Researcher: Which surface of CheW, the purine-binding chemotaxis protein from Alphaproteobacteria, does this minibinder cover?
Target: MDIASAGRELIRIGVGGQDYCVAVSAVREIRGWTPATPIPGAPDYIKGVINLRGLVLPILDLRVRLGAEAAEPGARSAVVVCEIHGRTIGLLVDAVSDILTVTAEQLQPTPDVARAGEDLIDGVLAMDGWMAGLLSLERVVPDVEIAQAA
Starting binder: SDEEEFEEDVEKLAELVEDGKAKDPDEVRRLLLRITIYFLKAAFSGDSEYFEDRFDKLIKKLSKKARSKFQDYVLDRLEDQYEQFEEMARRRR

The predicted pose of the binder on its target:
């Protein structure tokens, strides 16, 4: 996903005290957090799996994936069910706070000085009174790790 | 306002499920997501009666518009979402 692709609808999420956005085009549904069943040998950012109407859905802990301090899910925690490259995965987030439409002018490339850790975001959204990183789902969800851990 | 946007999204969804198959499945998905986020925001405002009333209104409007397998799919998804929202609201109490 590039900045031009993100010039449409985005979902605003909270993770580790920071705002991020995810393209609506990649989201299948949003549901409340449900404890995941751990997978032996999975990466530390894979919380486990849940049963979504018969589908075994891997849950990726975005706090851990983004390098934030791990925490127990709270009352506002949710699972954002995404599809990327034919795979379905749930992103555990601290909150889902809004859905919004953005313009190309509001989407900016990641500044050079903010590039530490930037391989997980596609750019920065500059909004009225707040800023958010646009998640790069392709880089957040590694191509092989989740399938191998299952 | 959030309420006006919700009303518009419900009307659009009802139109898309009218008279059979979805004309634009991607738009239906987007509308369901927008409605889901509306209810998530309402669930954290703490007014459970308002939440239930708005959900019942949504279901009633969609049931009047469609008698297809597609309408059944949309209603099943919304009922599942309602159960999720009720669970989240209970955790706050």
């Amino acid at each position: 996903m590039d900045i031009a692709s993100a010039g449409r609808e985005l979902i605003r999420i909270g993770v580790g005290g920071q705002d991020y956005c995810v393209a609506v085009s990649a989201v299948r549904e949003i549901r409340g957090w449900t404890p995941a069943t751990p997978i032996p040998g999975a990466p530390d950012y894979i919380k486990g799996v849940i049963n979504l109407r018969g589908l075994v859905l891997p849950i990726l802990d975005l706090r851990v994936r983004l390098g934030a301090e791990a925490a127990e899910p709270g009352a506002r925690s949710a699972v954002v069910v995404c599809e990327i490259h034919g795979r379905t995965i749930g992103l555990l987030v601290d909150a889902v706070s809004d859905i919004l439409t953005v313009t190309a002018e509001q989407l900016q490339p990641t500044p050079d000085v903010a590039r530490a850790g930037e391989d997980l975001i596609d750019g920065v959204l500059a909004m009225d009174g707040w800023m958010a990183g646009l998640l790069s789902l392709e880089r957040v969800v590694p191509d092989v790790e989740i399938a191998q851990a299952a | 306002s959030d309420e006006e946007e919700f009303e518009e999204d419900v009307e659009k969804l009802a139109e898309l499920v009218e008279d059979g198959k979805a004309k634009d499945p991607d738009e239906v998905r987007r509308l369901l997501l927008r409605i889901t986020i509306y209810f998530l925001k309402a669930a954290f405002s703490g007014d459970s009666e308002y939440f239930e009333d708005r959900f019942d209104k949504l279901i009633k409007k969609l049931s009047k518009k469609a008698r297809s397998k597609f309408q059944d799919y949309v209603l099943d998804r919304l009922e599942d979402q309602y159960e999720q929202f009720e669970e989240m609201a209970r955790r706050r109490r």

Modeller: Binder helix 2 lies across the target's hydrophobic I11, V27, I30, V96 and I99, near acidic E9 and D98. Helix 4 follows the target from E29 to G32 and reaches the loop around A75. All structures and outcomes here are computed, not measured.

Researcher: Our first reference is the starting binder. With mutations R77P and Q84D, is predicted binding tightened or loosened?

Modeller: Loosened. P77 loses the salt bridge to target E29, and proline probably strains helix 4. D84 leaves target R31 and only brushes G32 and W33.

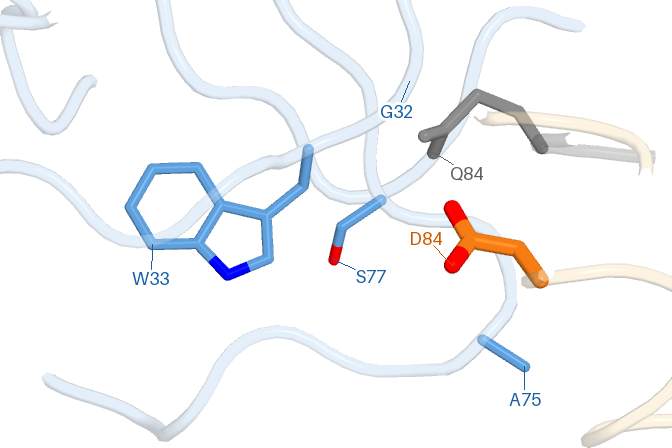
Q84D near target G32 and W33, with the old binder overlaid on the new pose (old side chain gray, new orange, target blue). Only one of the repeated predictions is pictured each time, with dashes for its possible hydrogen bonds; the text counts only contacts that most of the models share.

Researcher: Rate R29K, R34H and R91K: helps, hurts or neutral?

Modeller: Hurts, in the prediction. Binder R29 hydrogen-bonds to the backbone of target V24 and V27; lysine, lacking arginine's broad set of donors, merely grazes target R28. H34 reduces a salt bridge with target E9 to a hydrogen bond, and K91 loses a faint touch on target W33.

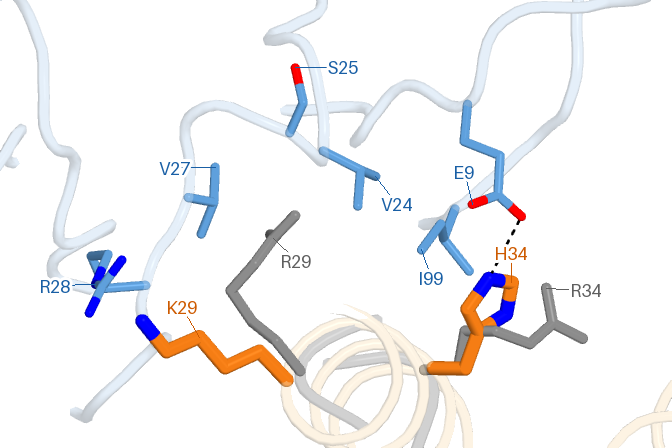
R29K and R34H beside target E9, V24, V27 and R28.

Researcher: Is the R29K, L33F, F44Y variant predicted to bind more tightly than the reference?

Modeller: No, far less tightly, and it finds no reliable placement. Binder L33 normally nestles against target V27, E29 and I30, where a ring may not fit, though the other two mutations could contribute.

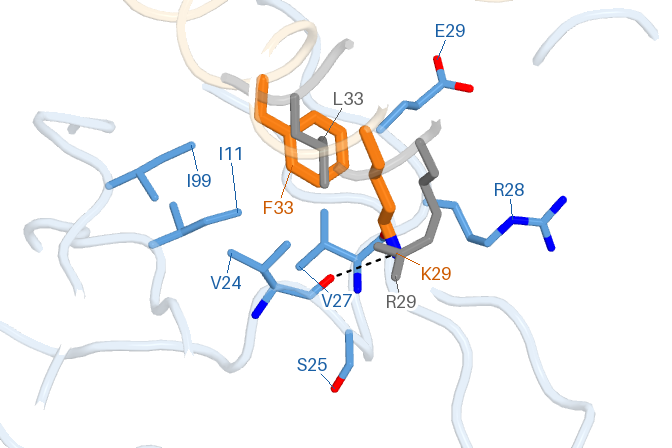
L33F and R29K near target V24, V27, R28 and E29.

Researcher: True or false: L33K, R34H and K41V change predicted binding very little.

Modeller: False; it deteriorates sharply, leaving the docking uncertain. K33 would put a charge on a largely hydrophobic patch, while the other mutations remove the positive partners of target E9 and D98.

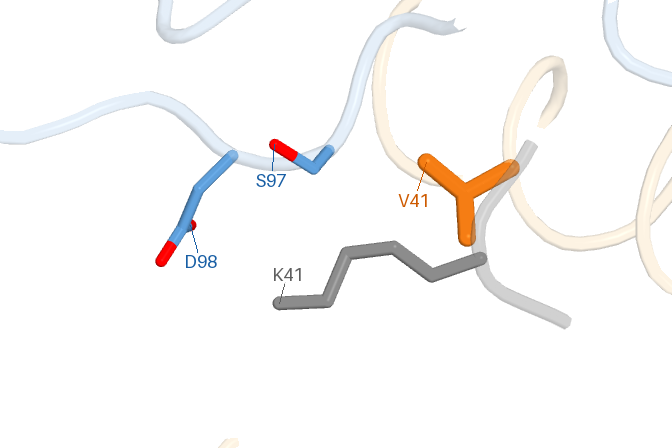
K41V near target S97 and D98, with the variant overlaid on the reference pose.

Researcher: Do S48G, Q84D and R92H tighten or loosen modelled binding?

Modeller: They tighten it, so this becomes the reference. D84 now rests against target R31, a suitable neighbour for an acid, and hydrogen-bonds to the G32 backbone. Binder R91 gains a bond to the target W33 backbone. H92 only skims the target, and position 48 has no lasting contact. Q84D also appeared in a weaker variant, so its setting seems to matter.

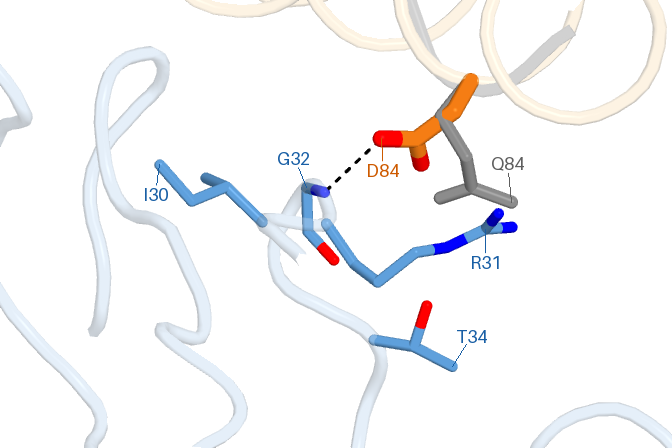
Q84D beside target R31 and G32.

Researcher: How do you rate F44H, R77K and M88D?

Modeller: They are predicted to hurt. H44 hydrogen-bonds to target R76 and D88 to the target W33 backbone, but K77 gives up the bridge to target E29. Binder D80 loses its bridge to target R31, and binder D84 and R91 lose their backbone bonds. The new contacts apparently cannot compensate.

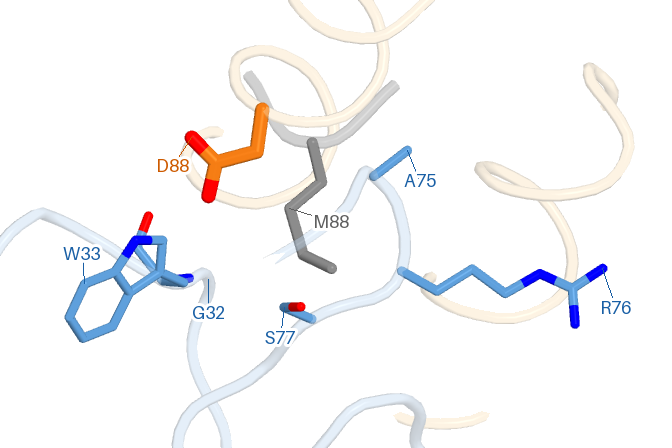
M88D near target G32, W33 and R76.

Researcher: Should R29H, K41Q and Q81V bind more tightly than the reference?

Modeller: No, less tightly, by the prediction. The shorter H29 bonds to target V27 but no longer V24. Q41 trades the target D98 salt bridge for the S97 backbone, and valine's side chain cannot replace Q81's hydrogen bond to target I30.

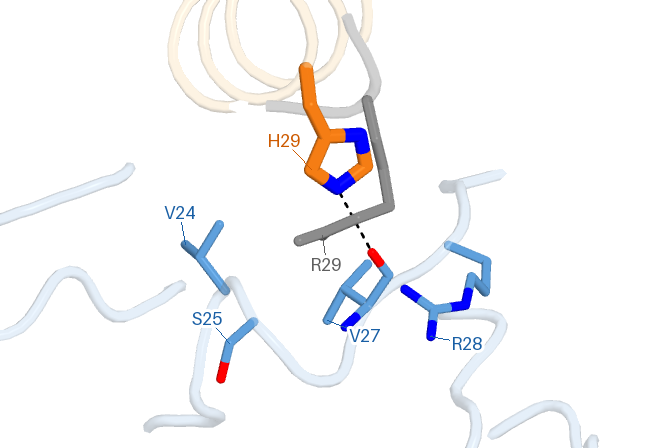
R29H beside target V24, V27 and R28.

Researcher: True or false: K41L, R77H and M88S leave computed binding much the same.

Modeller: False; it falls steeply, with no dependable binding mode. The mutations remove the charges facing target D98 and E29 and shorten the side chain covering G32. Their shares cannot be separated.

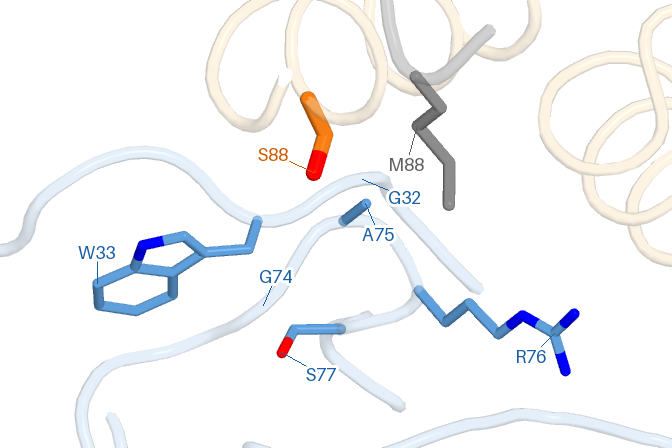
M88S near target G32, W33 and A75.

Researcher: With I37W, F44D and Q81E, is binding tightened or loosened?

Modeller: Greatly loosened, by the look of the prediction, which cannot settle on a pose. Binder I37 sits among target I11, I30, V96, D98 and I99, where tryptophan is probably too large. The two new acids may also suit this surface poorly.

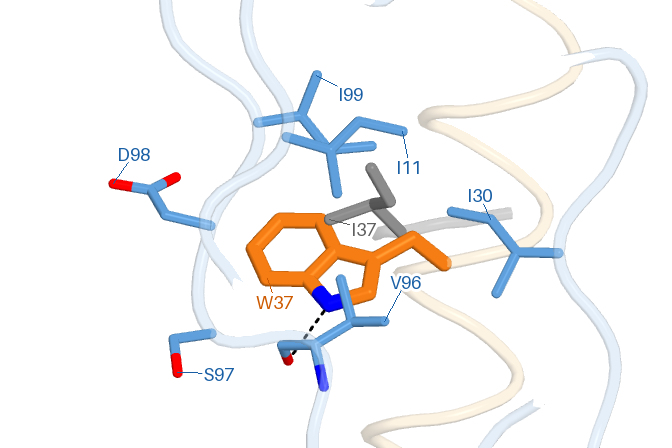
I37W amid target I11, I30, V96 and I99.

Researcher: T36S, F44L and H92N: helpful, harmful or neutral?

Modeller: Helpful, as modelled, and all three join the reference. S36 still grazes target I30, L44 keeps target R76 but releases A75, and N92 hardly reaches A75. Those contacts explain little. Binder F85 now packs against target I30 and R31, so smaller side chains may let helix 4 settle better.

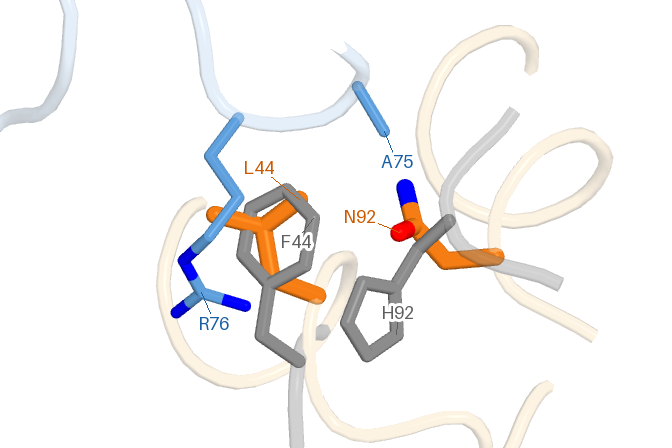
F44L and H92N beside target A75 and R76.

Researcher: Does the L33W, R77W variant bind more tightly than that reference?

Modeller: No, far less tightly in the prediction, and its placement is unreliable. One bulky ring probably crowds the patch around target V27 and I30; the other cannot form a salt bridge with target E29.

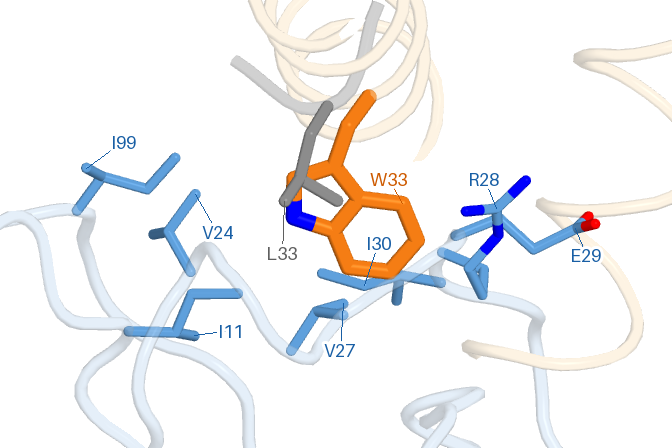
L33W near target V27, E29 and I30, with the variant overlaid on the reference pose.

Researcher: True or false: F85Y and N92H barely alter predicted binding.

Modeller: False; it improves, and both carry forward. Y85 keeps the ring's packing on target I30 and R31 and adds a hydrogen bond to the I30 backbone, plausibly through its hydroxyl. The restored H92 packs against target A75. Either could account for the gain.

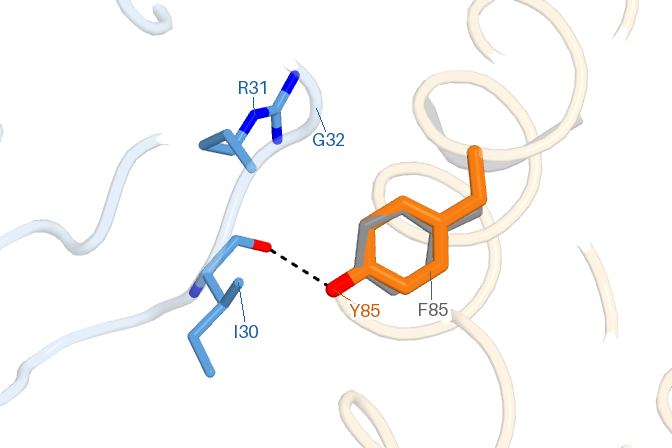
F85Y beside target I30, R31 and G32.

Researcher: Do R77K and M88L tighten or loosen computed binding?

Modeller: They loosen it greatly. K77 loses the bridge to target E29 yet stays near the positive target R53, keeping a likely repulsion without the attraction. L88 only brushes target G32, which methionine covered.

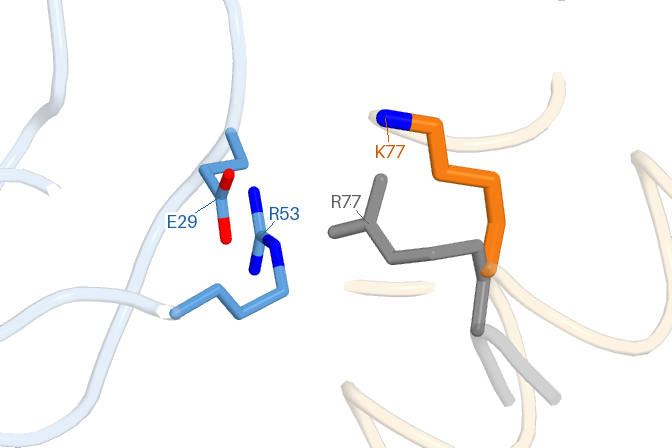
R77K near target E29 and R53.

Researcher: What is your rating for L32F, L40Q and R77K?

Modeller: They hurt badly, in the model. F32 gains contact with target E29, and Q40 leaves target V96 for the R76 backbone. Binder R34 loses its bridge to target E9, and binder D84 its packing on target R31. K77 does bridge to target E29 here, so that pairing alone is evidently insufficient.

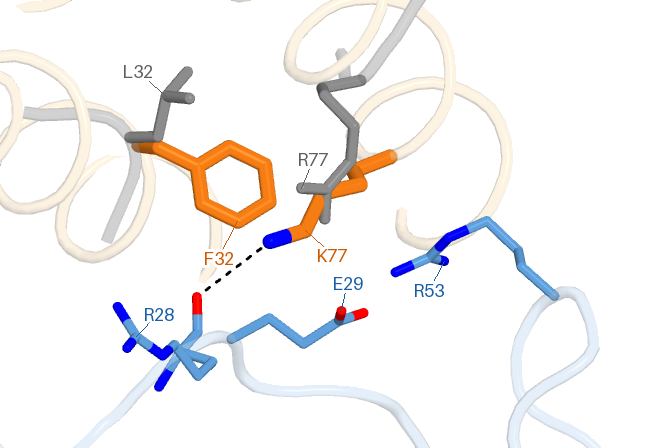
R77K and L32F near target R28, E29 and R53.

Researcher: Is L40Q with M88L predicted to bind more tightly than the reference?

Modeller: No, about as tightly, so the reference stays. Q40 again bonds to the target R76 backbone, L88 shifts onto target W33 and A75, and binder S36 bonds to the target I30 backbone. These may offset lost bridges to target E9 and E29 and a lost bond to S97. Both mutations are tolerated here, which casts suspicion on R77K in the two preceding variants.

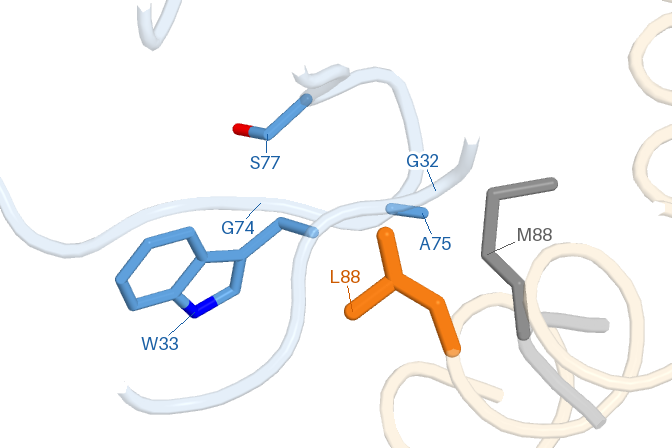
M88L near target G32, W33 and A75.

Researcher: True or false: S36A and L40Q make little difference to modelled binding.

Modeller: False; it deteriorates. Q40 gives up packing on target V96 and only skims its surroundings, while A36 has no hydroxyl to offer target I30. The links to target E9 and S97 disappear again, this time without new bonds to compensate.

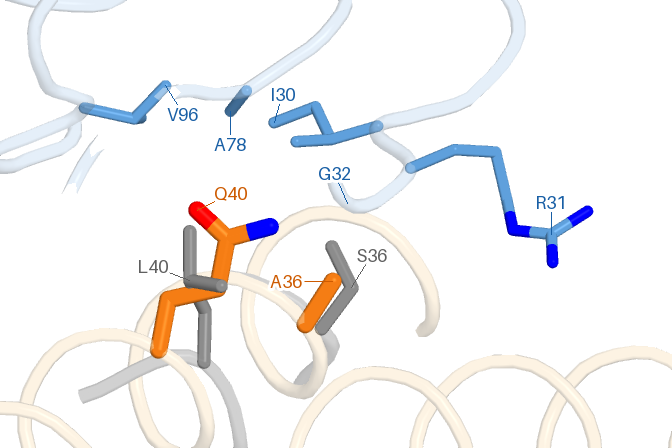
L40Q and S36A near target I30, R31 and V96.

Researcher: Which design comes out best overall?

Modeller: The one carrying T36S, F44L, S48G, Q84D, F85Y and R92H. Its predicted binding is far better than the starting binder's, with a confidently modelled interface.
Final binder: SDEEEFEEDVEKLAELVEDGKAKDPDEVRRLLLRISIYFLKAALSGDGEYFEDRFDKLIKKLSKKARSKFQDYVLDRLEDQYEDYEEMARRHR

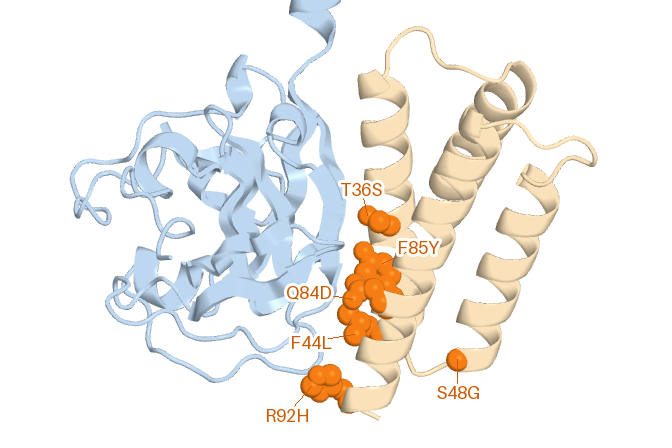
The final complex, with target pale blue, binder pale orange and side chains changed from the start as orange spheres.

Researcher: What does this target want from a binder?

Modeller: On helix 2, the predictions favor medium-sized aliphatic side chains, L33 and I37, on the hydrophobic patch around target I30. Around them, binder R29 bonds to the backbone of target V24 and V27, R34 pairs with target E9, and K41 reaches target S97 or D98.

On helix 4, they favor arginine at 77 facing target E29, acids at 80 and 84 beside target R31, and Y85, D84 and R91 bonding to the backbone of target I30, G32 and W33. Binder positions 40, 44, 88 and 92 allow some variation.

They disfavor bulky rings at 33 or 37, a charge at 33, and replacing R29 or R77, even with lysine. Since the mutations always come in groups, these are inferences from patterns across variants.